The target is a WD40/YVTN/BNR-like repeat-containing protein from Streptomyces.

Target sequence: MEDPLPRRHHRLPRPEEDPDLLLATTEAGVAKSTDGGQKFGDGSGQVLAFLSWPKEDALYGFDLAGGLHRSTDNGATWKKTGTVPGGQPQALTAVDANHILAATQNGVYESRDGGKTFTERLPISAGESH

Starting nanobody, numbered sequentially along its chain: QVQLAETGGGLVQPGGARTLSCAASESIFRFNRMGWYRQAPGKPRELVAEIDDDGFINYGDSLKGRFTISRDNAANTVNLQMNNLAPEDTALYYCNAYRADILRAYDYWGQGTQVTVSS

Here is the predicted structure of the unmutated complex.
């Protein structure tokens, strides 16, 4: 009776500077395409569930255990920069290199220091239309 | 069977200090984010402190630097040092362990240990 666990195939083009460069999340790690998504390499390295790449120098990934990771080389390597409280990760939005919002099972958390510390935002009511 | 065991609770005077300890099996301890939550009567459960398996730490917003979390890898324990305790710190303190992979999440809770700060 268990629902299937989510499969993380999130494809994410690099903003503005290389439309042929895309990243995808896979169960084996982050995979890269350099031909506009025609082919992806094998996933490798850090397994991430969510990616957010709002700007060239602000590529973030959120792993299933709550770890927050950053890449400065277009996803080739990742460095863990912090951990997000709140249990199971549900979404990630990086507004810029320092401003991160992370949705979790137990709340929405915000960082304004690039993921080093987090504060809890007010819980979103179940009745919110958005 | 209990997979997380809290110790160190009890009665303490205002301004006092206390260390809570959470023992876990090696398999839970080694791969999990470990932490402490608390729940005072009539209030929601809140994060006190957590430390993941790579040593990254979060503290709850209301603690003001009075509490310190650490891992003791030799003892397979996560310890919470609480200083300058006040009546508002009176609560049931729970140990938590969290881990996930691409197949599922695992979320373990202890039964809690009571800390009571009284005049």
């Amino acid at each position: 009776m268990e629902d299937p666990l989510p499969r993380r195939h999130h494809r994410l083009p690099r903003p503005e500077e290389d439309p042929d460069l895309l990243l995808a999340t896979t169960e084996a790690g982050v995979a890269k395409s350099t031909d506009g998504g025609q082919k992806f390499g094998d996933g490798s390295g850090q397994v991430l569930a969510f990616l957010s790449w709002p700007k060239e120098d602000a590529l973030y990934g959120f792993d299933l255990a709550g770890g927050l990771h950053r890449s400065t080389d277009n996803g080739a390597t990742w460095k863990k920069t912090g951990t997000v409280p709140g249990g199971q990760p549900q979404a990630l939005t990086a507004v810029d290199a320092n401003h991160i919002l992370a949705a979790t099972q137990n709340g929405v958390y915000e960082s304004r220091d690039g993921g080093k510390t987090f504060t809890e935002r007010l819980p979103i009511s179940a009745g919110e239309s958005h | 069977q209990v997979q997380l065991a809290e110790t160190g609770g009890g009665l303490v005077q205002p301004g006092g200090a206390r260390t809570l300890s959470c023992a876990a099996s090696e398999s839970i301890f080694r791969f999990n984010r470990m932490g402490w939550y608390r729940q005072a009567p009539g209030k929601p459960r809140e994060l006190v402190a957590e430390i993941d398996d790579d040593g990254f730490i979060n503290y709850g917003d209301s603690l003001k630097g009075r509490f310190t979390i650490s891992r003791d890898n030799a003892a397979n324990t996560v310890n919470l040092q609480m200083n300058n305790l006040a009546p508002e710190d009176t609560a049931l303190y729970y140990c938590n362990a969290y881990r996930a992979d691409i197949l599922r999440a695992y979320d373990y809770w202890g039964q809690g240990t009571q800390v009571t700060v009284s005049s």

All structures and outcomes here are computed predictions, with no experimental confirmation.

## Variant 1

Is binding predicted to be lost with D53E, in the binder's CDR2?

Result: No, a gain is predicted. Aspartate and the longer glutamate both only graze target Lys80, so the contacts do not explain the improvement. D53E enters the working design.

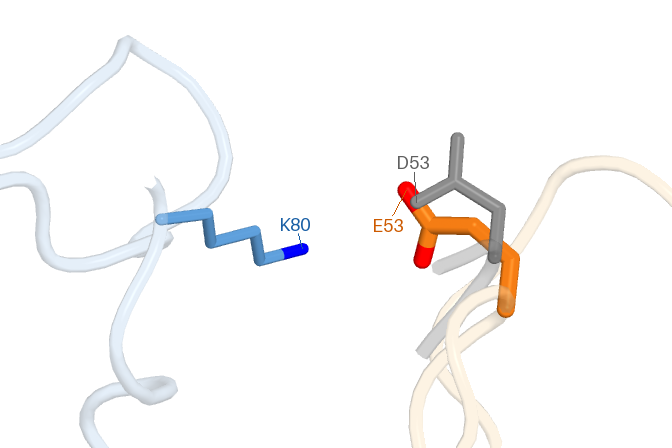
D53E beside target Lys80, with the old side chain gray, the new one orange and target residues blue. These views use one predicted model apiece and draw its polar contacts as dashes; only those that persist from model to model count as bonds in the text.

## Variant 2

How does R33K, in CDR1, rate as a change to predicted binding?

Result: Very harmful, most likely. Binder Arg33 hydrogen-bonds to the backbone of target Val84, whereas the lysine variant cannot be placed reliably on the target. In this sequence context, the shorter side chain may fail to replace that bond. Arg33 stays.

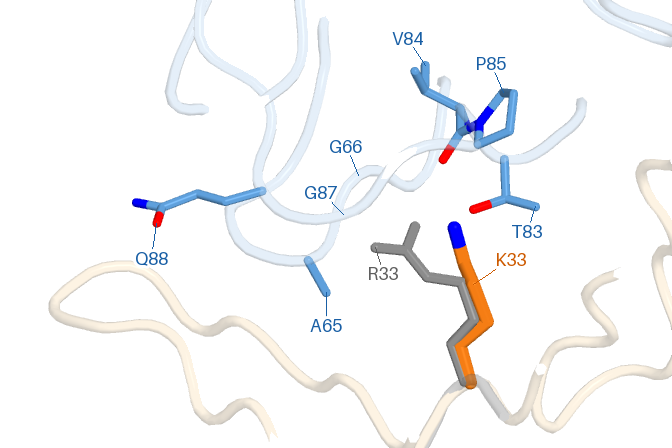
R33K overlaid on the earlier pose, near target Ala65, Thr83, Val84 and Gly87.

## Variant 3

Is D52Q, in CDR2, tolerated without loss of predicted affinity?

Result: No, predicted affinity falls sharply. Binder Asp52 forms a salt bridge with target Lys80 and rests against target Thr83. With the longer, neutral glutamine, no convincing complex emerges, perhaps because the charge pairing is gone. Asp52 stays.

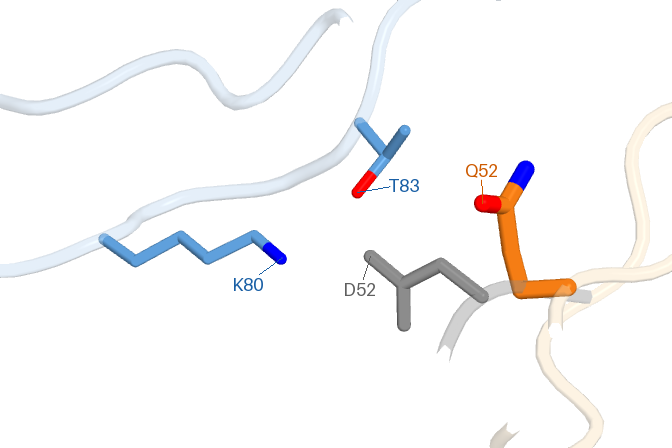
D52Q beside target Lys80 and Thr83.

## Variant 4

Is binding predicted to be lost with D52N?

Result: Yes, modelled binding declines steeply, and the binder's placement is again uncertain. Asparagine is about the size of aspartate but cannot form a salt bridge with target Lys80, which suggests that charge is what matters here. The substitution is dropped.

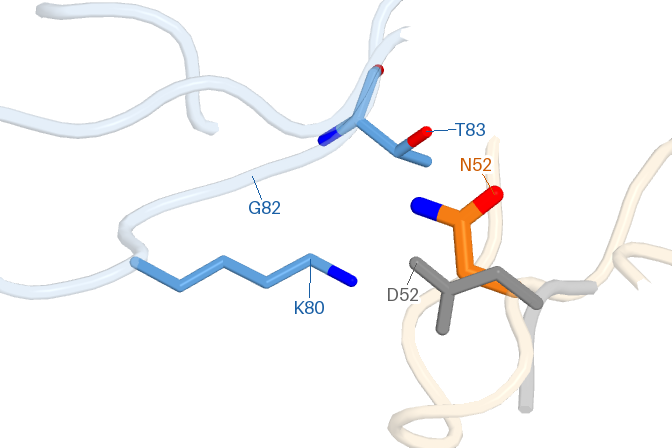
D52N overlaid on the earlier pose, near target Lys80, Gly82 and Thr83.

## Variant 5

How does I102F, in CDR3, rate as a change to predicted binding?

Result: Neutral, most likely. Binder Ile102 touches target Glu27, and the larger phenylalanine also reaches target His9, Thr26, Val47 and Leu64. Covering more surface brings no evident benefit, so the working design is unchanged.

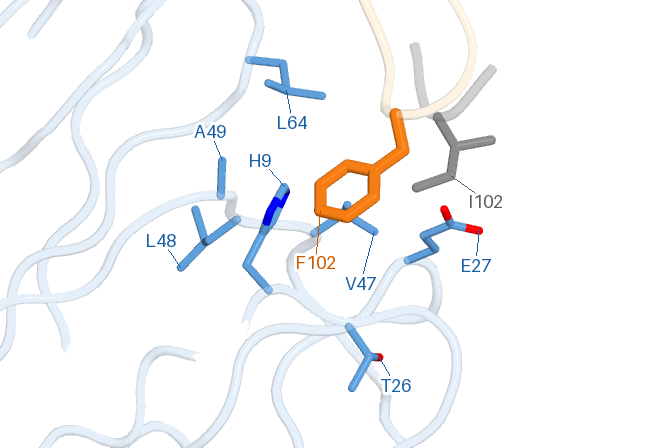
I102F among target His9, Thr26, Glu27, Val47 and Leu64.

## Variant 6

Is F56L/I57Y/I102T tolerated without loss of predicted affinity?

Result: No, much of the predicted affinity is lost. In the working design, Phe56 lies along the target strand from Lys80 to Thr83, Ile57 brushes target Lys116, and Ile102 meets target Glu27. The variant has no dependable bound arrangement. Losing a flat ring against the strand could be responsible, but the substitutions are not separated. None is kept.

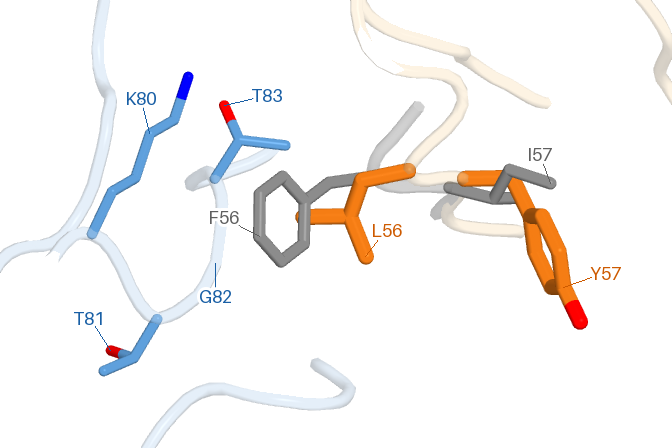
F56L/I57Y overlaid on the earlier pose, along target Lys80 to Thr83.

## Variant 7

Is binding predicted to be lost with Y98S, in CDR3?

Result: Yes, computed binding drops greatly. Binder Tyr98 hydrogen-bonds to the backbone of target Leu64 and leans on target Ala65. With serine, the binding geometry is unresolved, possibly because so small a side chain leaves a gap. Tyr98 stays.

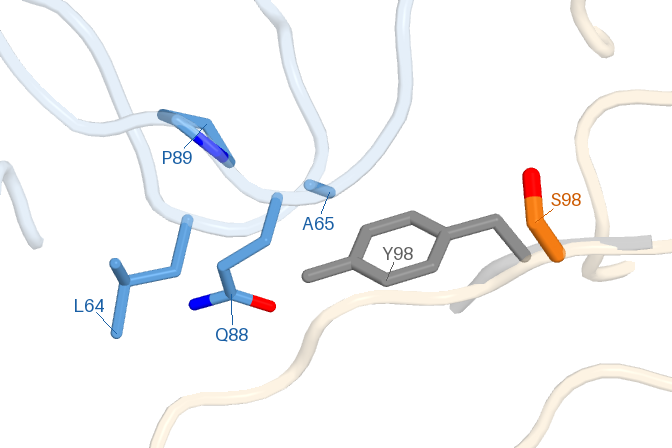
Y98S near target Leu64, Ala65, Gln88 and Pro89.

## Variant 8

How does D52S/N58M/Y98A rate as a change to predicted binding?

Result: Very harmful, most likely. The binder gives up Asp52's salt bridge to target Lys80, along with the hydrogen bonds from Asn58 and Tyr98 to the target backbone at Thr83 and Leu64. No credible complex is found. Given the other Asp52 variants, losing that charge might be enough, though each substitution could contribute. All are dropped.

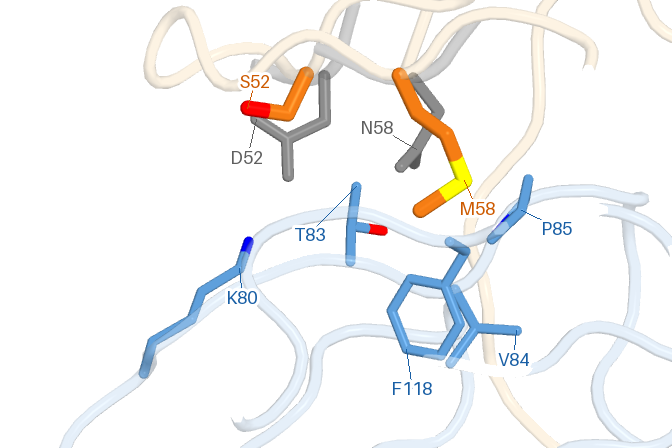
D52S/N58M overlaid on the earlier pose, near target Lys80, Thr83 and Pro85.

## Variant 9

Is F56I/N58G/I102G tolerated without loss of predicted affinity?

Result: No, the predicted loss is large, and the binder has no settled position. The glycines remove side chains that meet target Thr83, Pro85 and Glu27, while isoleucine replaces the ring covering the target's Lys80 strand. Lost contact and floppier loops are both plausible causes. The working design is unchanged.

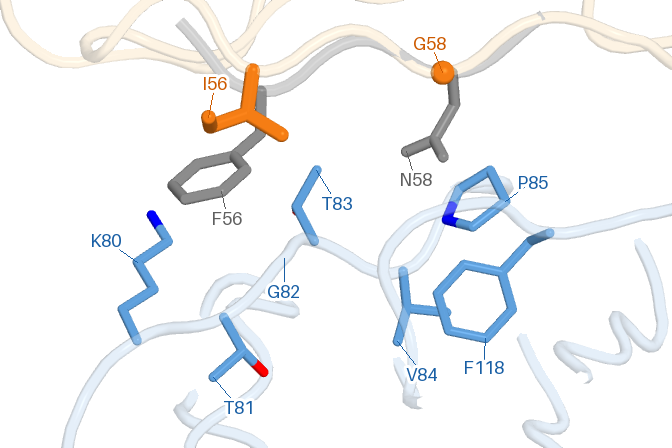
F56I/N58G overlaid on the earlier pose, along target Lys80 to Pro85.

## Variant 10

Is binding predicted to be lost with R30S/Y98I/I102R?

Result: No, predicted binding improves. Binder position 30 makes no consistent contact before or after. Ile98 sits against target Gly87, giving up tyrosine's bond to the target Leu64 backbone. Arg102, like the isoleucine it replaces, touches target Glu27, now bringing a complementary charge. Binder Leu103 and Ala105 gain contacts with target Glu27 and Leu64, respectively.

CDR3 may be settling more closely onto the target, but no single substitution can be credited. All three join D53E in the working design.

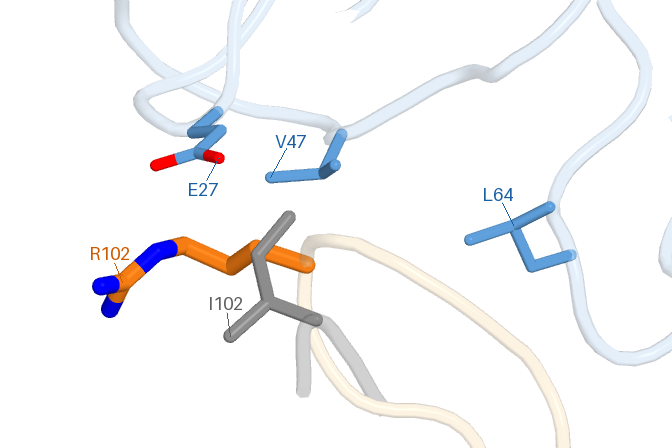
I102R near target Glu27, Val47 and Leu64.

## Variant 11

How does E50F/D52N/D54Q rate as a change to predicted binding?

Result: Very harmful, most likely. Binder Asp52 and Asp54 both form salt bridges with target Lys80, while Glu50 skims the target from Thr83 to Gly86. With all three neutralized, the complex cannot be modelled reliably. Losing the charge pairing is a likely cause, since D52N alone is damaging in variant 4. None is kept.

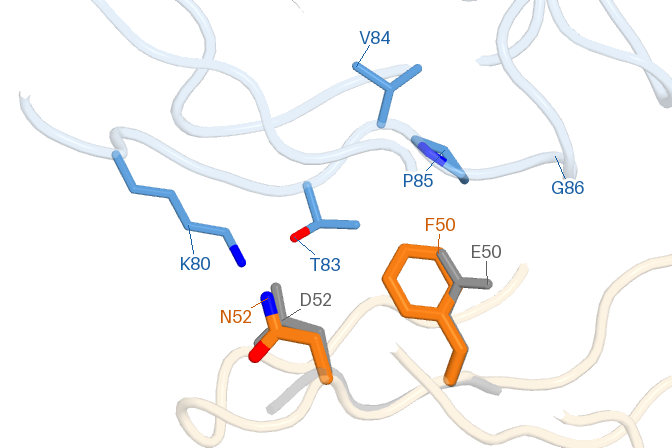
E50F/D52N overlaid on the earlier pose, near target Lys80 and Thr83 to Gly86.

## Variant 12

Is I98H/A100S/A105L tolerated without loss of predicted affinity?

Result: No, expected affinity falls heavily. Binder Ile98 contacts target Gly87, Ala100 nestles against target Leu64 and Ala65, and Ala105 touches target Leu64 while its backbone hydrogen-bonds to target Gln88. The variant finds no clear binding mode. Added polarity at 98 and 100, or bulk at 105, may disturb this close fit. All three are dropped.

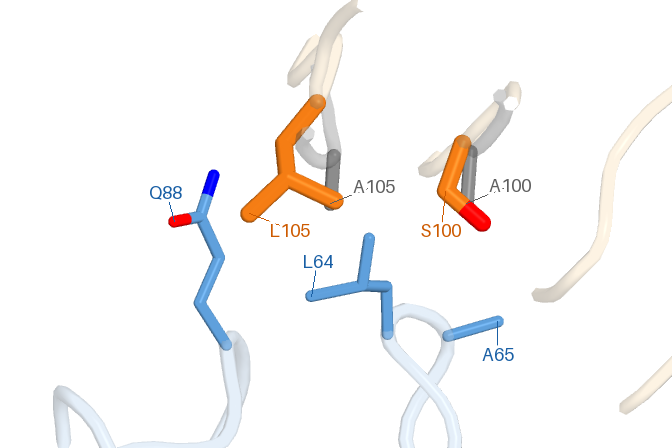
A100S/A105L overlaid on the earlier pose, near target Leu64, Ala65 and Gln88.

## Variant 13

Is binding predicted to be lost with N32I, in CDR1?

Result: Yes, modelled binding declines sharply. Binder Asn32 touches target Ala65, and isoleucine adds target Leu64. Elsewhere, binder Glu50 gains a hydrogen bond to the target Gly86 backbone and Leu103 reaches target Thr26, while Phe56 loses touch with target Thr81. These shifts do not readily explain so large a decline. Asn32 stays.

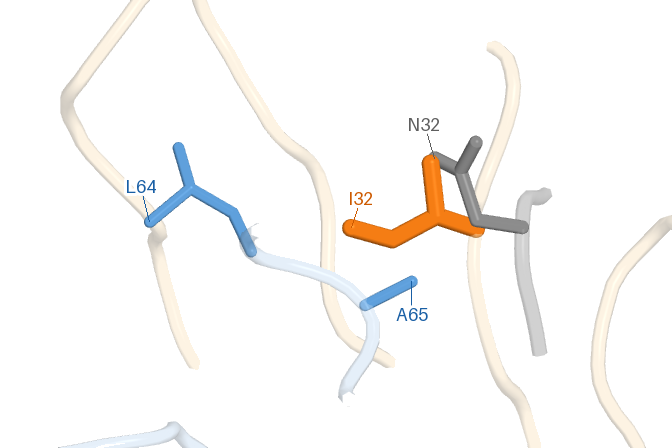
N32I beside target Leu64 and Ala65.

## Variant 14

How does R33K rate as a change to the current working design's predicted binding?

Result: Beneficial, most likely. Binder Arg33 now hydrogen-bonds to the target backbone at Ala65, Val84 and Gly87. Lysine keeps the Ala65 and Val84 bonds and trades the other for a hydrogen bond and close contact with target Thr83. Binder Arg102 also gains a bond to the target Glu27 backbone.

Only R30S/Y98I/I102R distinguishes this sequence from variant 2, so a substitution's value can reverse with its background. The altered CDR3 may position the binder so that lysine's amine reaches its partners. R33K joins the working design.

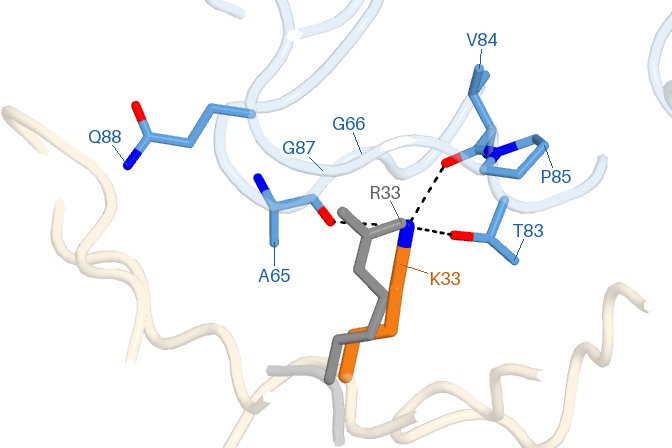
R33K among target Ala65, Thr83, Val84 and Gly87.

## Variant 15

Is D107Y, in CDR3, tolerated without loss of predicted affinity?

Result: No, computed affinity is greatly reduced. Binder Asp107 lies against target Gln88 and hydrogen-bonds to it, whereas tyrosine leaves the bound structure in doubt. A compact carboxylate probably suits the glutamine's amide better than a bulky ring does. Asp107 stays.

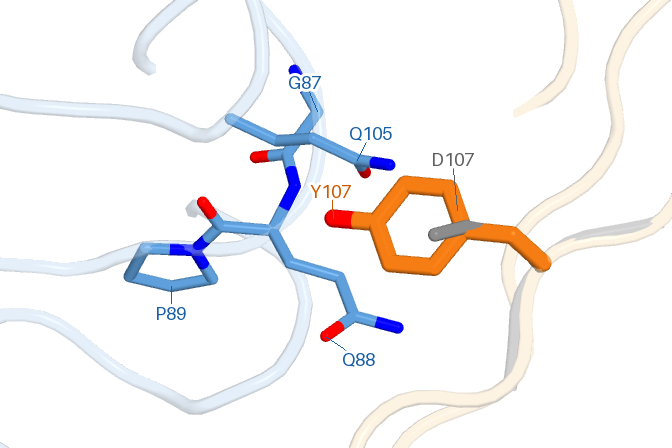
D107Y overlaid on the earlier pose, near target Gly87, Gln88, Pro89 and Gln105.

## Variant 16

Is binding predicted to be lost with A100V?

Result: No, predicted binding is preserved at about the same level. Valine, like alanine, contacts target Leu64 and Ala65. Binder Arg102 swaps its bond to the target Glu27 backbone for a salt bridge with that residue, and Leu103 reaches target Val47 and Ala49, but Ala105 loses its hydrogen bond to target Gln88. The gains and losses may cancel. Ala100 stays.

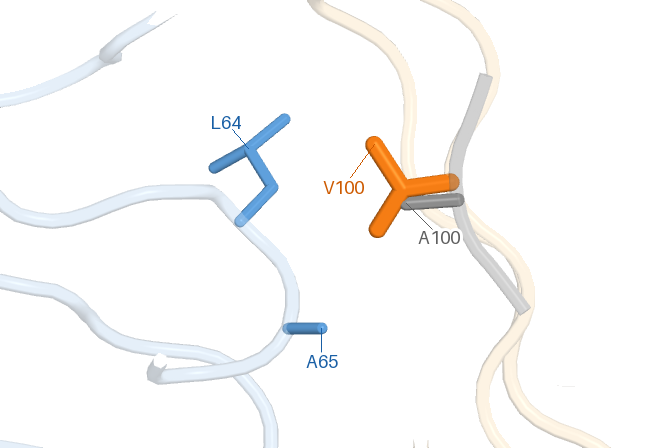
A100V beside target Leu64 and Ala65.

## What this target wants

The best design is variant 14, carrying R30S/R33K/D53E/Y98I/I102R. It is predicted to bind far better than the starting nanobody, with moderate confidence in the modelled interface.

Final sequence: QVQLAETGGGLVQPGGARTLSCAASESIFSFNKMGWYRQAPGKPRELVAEIDEDGFINYGDSLKGRFTISRDNAANTVNLQMNNLAPEDTALYYCNAIRADRLRAYDYWGQGTQVTVSS

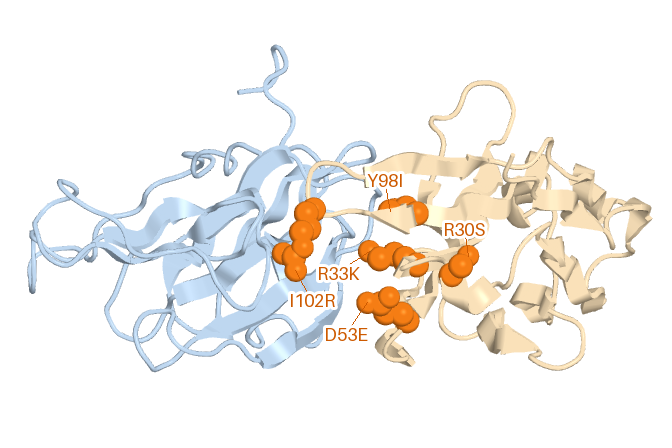
The final complex, with the target pale blue, the binder pale orange and side chains that differ from the start as orange spheres.

In the binder's CDR2, the predictions favor aspartates at 52 and 54 facing target Lys80, an aromatic ring at 56 along the same strand, and Asn58 bonding to the target Thr83 backbone. The evidence is clearest for Asp52, since the others change only in combination. Glutamate is favored at 53, for unclear reasons.

In CDR3, they favor nonpolar Ile98 and compact residues at 100 and 105 around target Leu64, Ala65 and Gly87, with Arg102 near target Glu27 and Asp107 bonding to target Gln88. Ile98 and Arg102 are supported only as a set with Ser30. In CDR1, they favor Asn32 and a hydrogen-bond donor at 33 for the target backbone: lysine with that set, arginine without it.

The predictions argue against neutralizing the binder's acidic patch, or placing serine at 98, isoleucine at 32 or tyrosine at 107. Extra nonpolar contact alone brings no predicted gain at 32 or 102.